Side-chain replacements in a minibinder against RsfS

The target was the ribosomal silencing factor RsfS from Candidatus Kinetoplastibacterium, and the binder was a helical miniprotein of 90 residues.

Target sequence: MCIDKLQQNIIEILEDLKSQDIVILDTKSNTILFDKMIITTSSSNRHGRAIATNLYKTKNKLNKSIKIEGVENGDWIIVDLEDIVVHIMQKDYRDLYDLESLWNK

Starting binder sequence: NPQSRKNAQKKIEEFDALQEKLEEAKEDEDPEKALEEFNKLAKFFVRGADAFLLKGDKEGLLIFLDRVEEYFEDNEEIQELIEKFREKVQ

Modelled complex:
Amino acid sequence: MCIDKLQQNIIEILEDLKSQDIVILDTKSNTILFDKMIITTSSSNRHGRAIATNLYKTKNKLNKSIKIEGVENGDWIIVDLEDIVVHIMQKDYRDLYDLESLWNK
Amino acid sequence: NPQSRKNAQKKIEEFDALQEKLEEAKEDEDPEKALEEFNKLAKFFVRGADAFLLKGDKEGLLIFLDRVEEYFEDNEEIQELIEKFREKVQ
Repeated sequence: MCIDKLQQNIIEILEDLKSQDIVILDTKSNTILFDKMIITTSSSNRHGRAIATNLYKTKNKLNKSIKIEGVENGDWIIVDLEDIVVHIMQKDYRDLYDLESLWNK
Repeated sequence: NPQSRKNAQKKIEEFDALQEKLEEAKEDEDPEKALEEFNKLAKFFVRGADAFLLKGDKEGLLIFLDRVEEYFEDNEEIQELIEKFREKVQ
């Protein structure tokens, strides 16, 4: 499955589950690091876990191995889909860690 | 704490294994493979650092960053990224 199709599948799940403020960072255009990152805001740790669970349940459809960090707490969950990493963060955590600043000017 | 050092050492072992693949591609004079292996190594660095932040493992993060900094000492853009991670735990 090409990375564009994987990205579209992930975005559909995020939209269906009403996650907010979806940002896609394509670091393949940077001279140093090549990573596709999707960052989205969850409304609660339960909402974040629901999003992560849906991404995990579709792993066979996505044809990717999945590593998940932080699902127990749920305030910040990282779903590593090999070619794409998804960060599901409550707003306070997203604002505090400001992962977008690592890649944007 | 011993658990943070253990976690960092395990991550460093994985980093070192990927680094060896990059060095092999350079020795084979295969620039397309070397670029591919560089991207894998850089991706592993960033995702590993994020995981330490998520876990609140400040000590593990700093130990891992020290190893990454040593390997990428001549790469200014990666050095800037390392510094940004250090700032997040200070």

The site on the target combined strand residues (E69, W76, I78, D80, H87), a loop from T31 to D35, and a helical stretch including Y97, L102 and W103. The binder faced it with helices 2 and 4. All structures and effects on binding came from a computer model's predictions, and none was measured. Each trial made one replacement in the working design, the best so far, and was compared with it.

The first trial, L to F at position 81, came out behind in the prediction. In helix 4, L81 had rested against the target's L102 and W103, and the ring added L33. However, the binder's K43 lost the target's D35, its R47 lost V85, and its K84 lost a hydrogen bond to the S101 backbone. The extra bulk may have nudged the binder out of position.

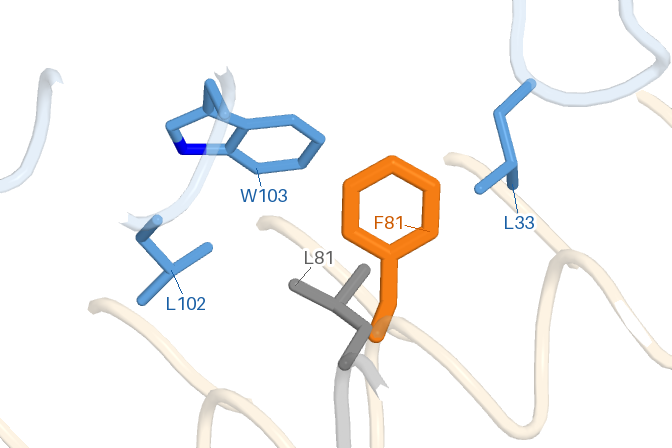
L to F at position 81 beside target L33, L102 and W103, with the old side chain gray, the new one orange and target residues blue. Only one of the repeated predictions is pictured each time, with dashes for its possible hydrogen bonds; a bond that most other predictions lack is treated as absent in the text.

With E to I at position 77, the variant came out far behind in the prediction. This helix 4 glutamate had formed a hydrogen bond with the target's T31, which an isoleucine side chain cannot do. The model no longer placed the binder reliably, suggesting that the polar link helped to locate it.

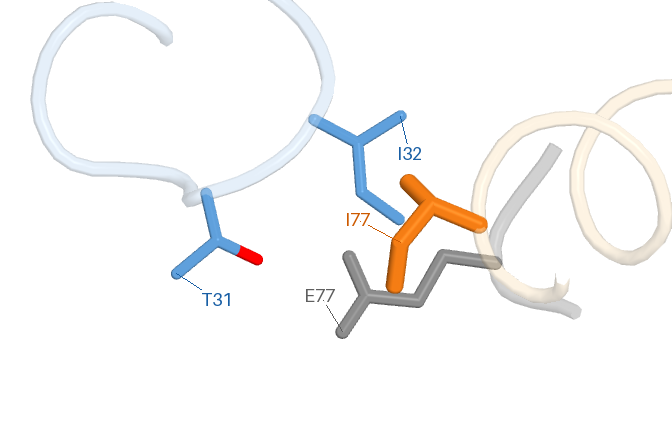
E to I at position 77, laid onto the earlier design's pose, near target T31 and I32.

E to W at position 77 also fell far behind, with no dependable binding arrangement predicted. Tryptophan can donate a hydrogen bond, but was probably a poor substitute for a carboxylate accepting one from the target's T31.

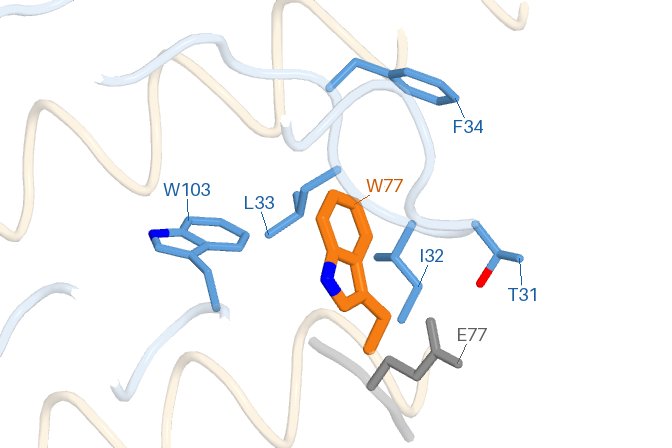
E to W at position 77, laid onto the earlier design's pose, near target T31, I32 and L33.

The next trial, L to A at position 54, came out ahead in the prediction. From helix 2, leucine had touched the target's E69, G70, W76, I77 and I78, while alanine kept only W76 and I78. The binder's A51 gained contact with the target's E69, and its L81 lost L102. A smaller side chain plausibly let the helix settle against the strands. A54 entered the working design.

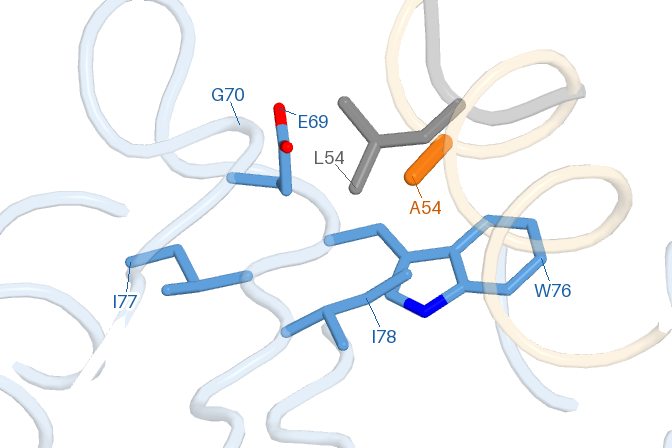
L to A at position 54, with target E69, G70, W76, I77 and I78.

Replacing E with W at position 80 put the variant far behind in the prediction, and its placement became uncertain. The glutamate, in helix 4, had no consistent contact with the target, so lost contacts did not explain the result.

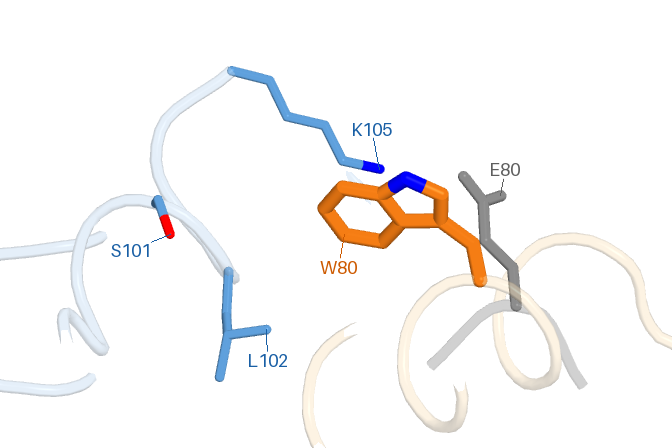
E to W at position 80, with target S101, L102 and K105.

A to G at position 54 came out far behind, and the model found no convincing complex. Glycine removed the methyl group that had met the target's W76 and I78, and it also tends to destabilize helices. The position seemed to need a side chain, but a small one.

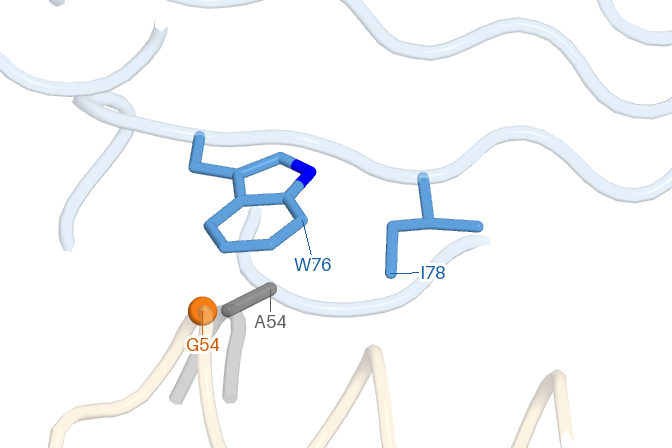
A to G at position 54, with target W76 and I78.

The prediction was about level for N to A at position 75. This loop asparagine had only grazed the target's I32, and alanine made no lasting contact, so little appeared to be at stake.

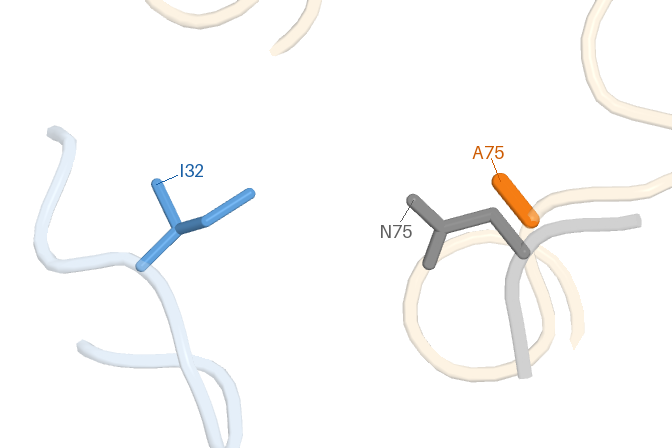
N to A at position 75, with target I32.

R to K at position 47 came out behind in the prediction. From helix 2, arginine had formed salt bridges with the target's D35 and D80, lain against D80 and V85, and hydrogen-bonded to the E82 backbone. Lysine kept the salt bridges but lost V85 and E82, although the binder's K43 gained the target's F34 and a salt bridge with D35. Charge alone seemed insufficient without arginine's reach and broad hydrogen-bonding tip.

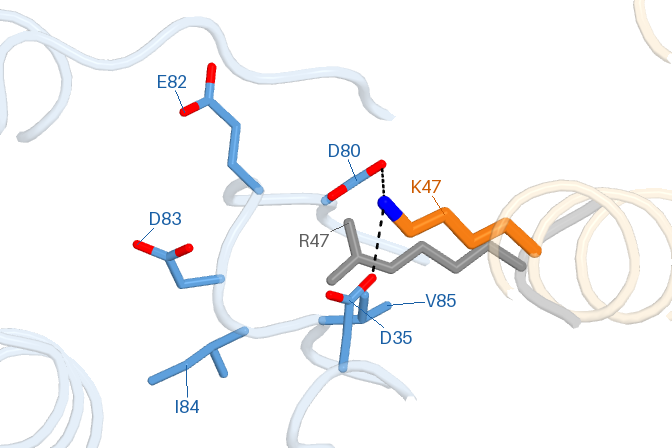
R to K at position 47, with target D35, D80, E82 and V85.

Changing L to Y at position 53 left the variant far behind, without a trustworthy predicted placement. The helix 2 leucine had nestled against the target's W76 and Y97. A longer, rigid ring ending in a hydroxyl may not have fitted beside those aromatics.

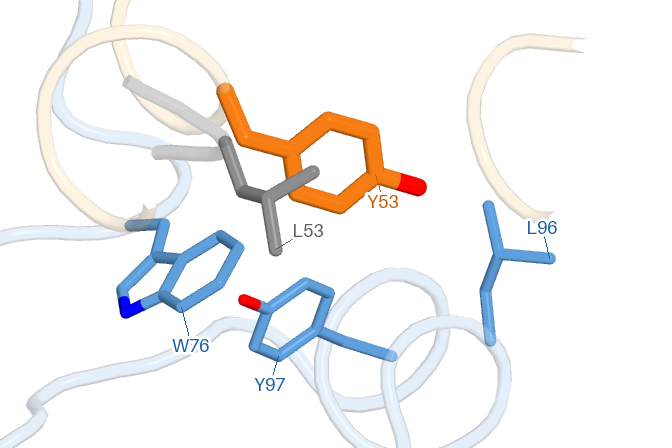
L to Y at position 53, with target W76, L96 and Y97.

K to Y at position 11 came out behind in the prediction. The helix 1 lysine had no persistent target contact, whereas tyrosine made a hydrogen bond to the target's E69. That gain did not explain the decline, though losing a positive charge near an acidic residue may have contributed.

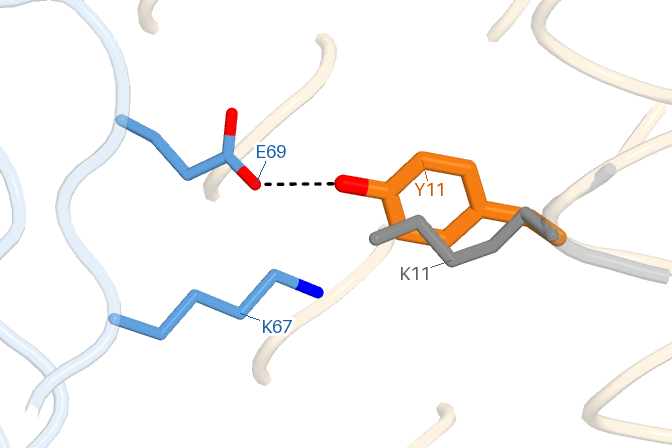
K to Y at position 11, with target K67 and E69.

L to I at position 81 made essentially no difference to the prediction. Leucine by then touched only the target's W103, and isoleucine kept that contact and added F34. An aliphatic side chain of the same size apparently served equally well, and L81 stayed.

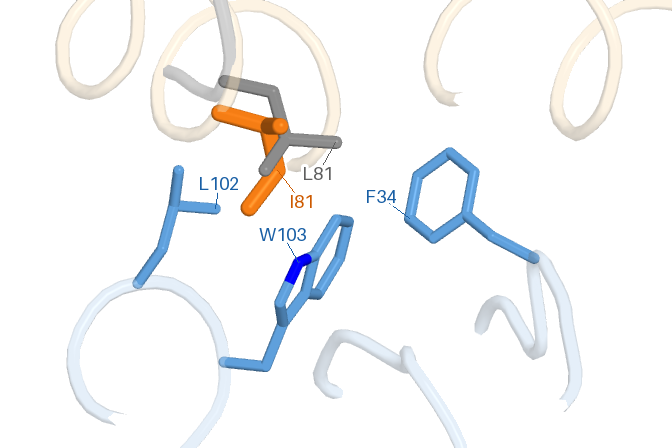
L to I at position 81, with target F34, L102 and W103.

After N to L at position 39, the variant came out behind in the prediction. The helix 2 asparagine had brushed the target's I32 and L33. Leucine lay against F34 instead, and the binder's E77 gained a salt bridge with the target's K105. These contacts offered no clear reason for the setback.

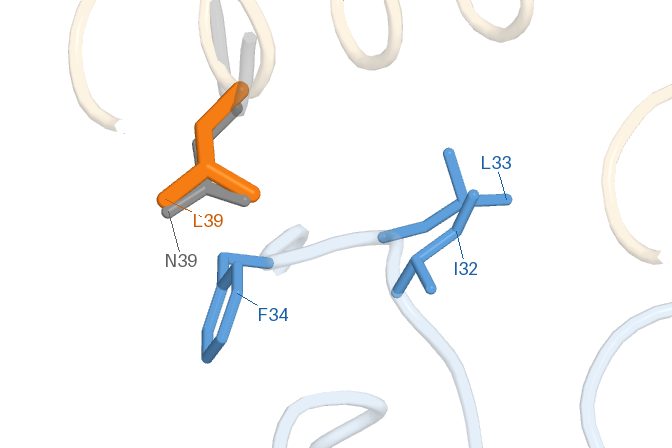
N to L at position 39, with target I32, L33 and F34.

R to F at position 47 came out far behind in the prediction. The ring lay against the target's E69, I78 and D80, giving up arginine's salt bridges and backbone hydrogen bond. The binder's K11 and K43 formed salt bridges with the target's E69 and D80 respectively, and K43 touched F34, but A54 lost I78. An uncharged ring probably suited this acidic patch much less than even lysine had.

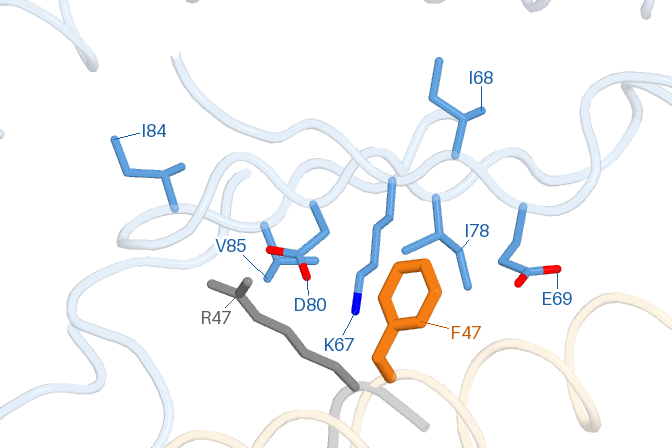
R to F at position 47, with target E69, I78, D80 and V85.

The trial of D to L at position 50 came out ahead in the prediction. In helix 2, aspartate had touched the target's H87, and leucine reached W76 as well. The binder's L81 traded the target's W103 for L102, its K88 gained a hydrogen bond to S101, and its K43 lost D35. Leucine likely covered this largely nonpolar surface without the cost of burying a charge. L50 joined A54 in the working design.

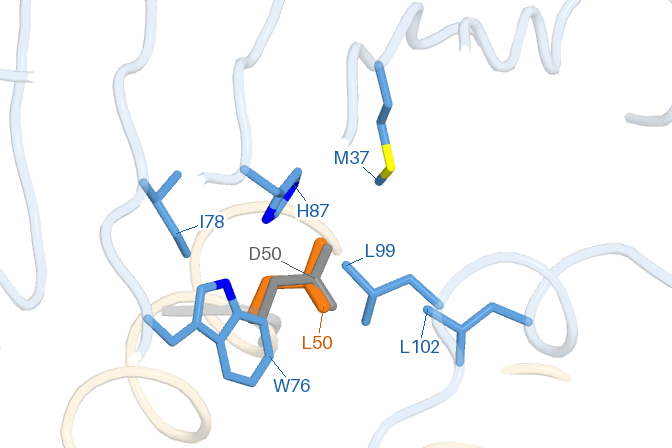
D to L at position 50, with target M37, W76, I78 and H87.

E to W at position 77, tried again with A54 and L50 present, came out behind in the prediction. Glutamate had lain against the target's T31 and I32, hydrogen-bonding to T31 and the I32 backbone. Tryptophan kept only a nonpolar contact with I32. The drop was smaller than before, perhaps because the revised helix 2 held the binder in place.

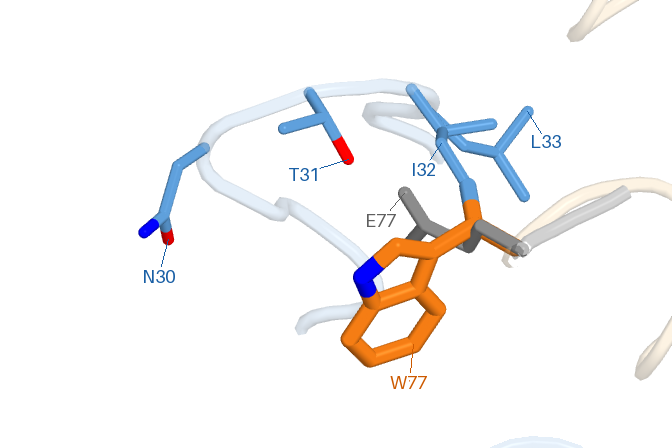
E to W at position 77, with target N30, T31, I32 and L33.

F to L at position 38 finished roughly even in the prediction. Both side chains reached the target's I32 from helix 2, and the binder's K43 regained D35. An aromatic ring seemed unnecessary here, though F38 was retained.

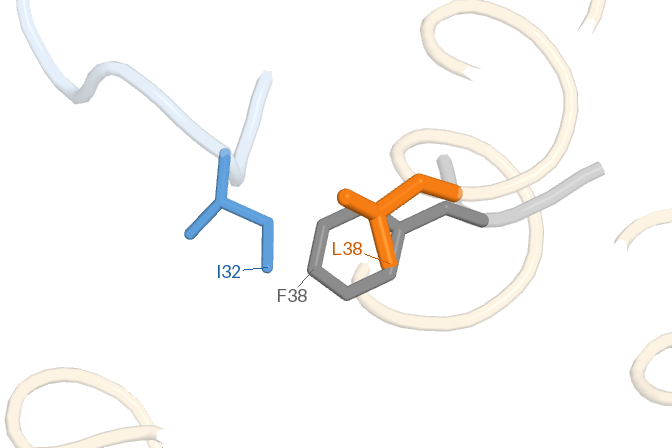
F to L at position 38, with target I32.

V to I at position 46 left the prediction about where it was. Either helix 2 residue rested on the target's W103, and the added carbon found no new partner, so V46 remained.

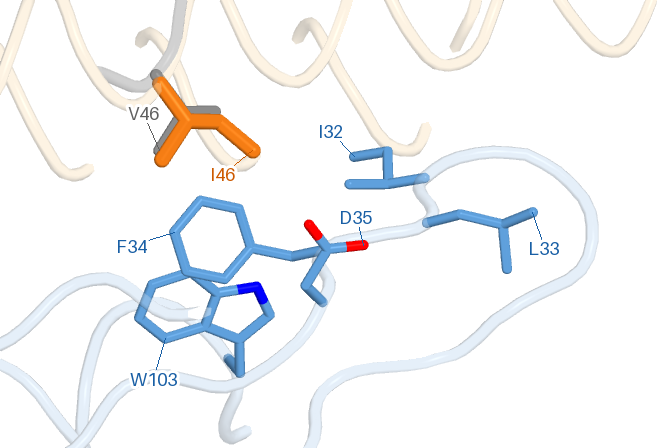
V to I at position 46, with target F34, D35 and W103.

The best design overall carried L to A at position 54 and D to L at position 50. It came out far ahead of the start in the prediction, with a confidently modelled interface.

Final binder sequence: NPQSRKNAQKKIEEFDALQEKLEEAKEDEDPEKALEEFNKLAKFFVRGALAFLAKGDKEGLLIFLDRVEEYFEDNEEIQELIEKFREKVQ

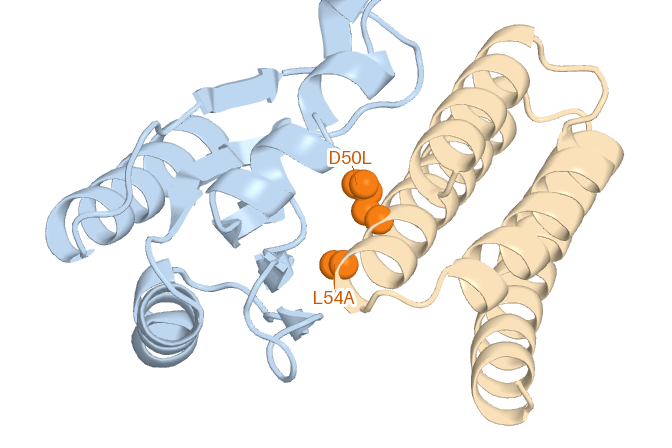
The whole final complex, with the target pale blue, the binder pale orange and the side chains that differ from the start as orange spheres.

The predictions favored a closely fitted nonpolar face on helix 2: leucine at position 50 against the target's W76 and H87, leucine at 53 against W76 and Y97, and alanine at 54 against W76 and I78. They also favored polar anchors, with arginine at 47 for the target's D35, D80 and E82 backbone, and glutamate at 77 for T31 and the I32 backbone. Similar nonpolar residues were tolerated at 38, 46 and 81. The binder's K84, F85 and K88 met the target around L102 but were never varied.

The predictions disfavored large aromatics at binder positions 11, 47, 53, 77, 80 and 81, lysine at 47, isoleucine at 77, leucine at 39, aspartate at 50, and either leucine or glycine at 54. Matching size and polarity to each patch appeared to matter more than adding contacts.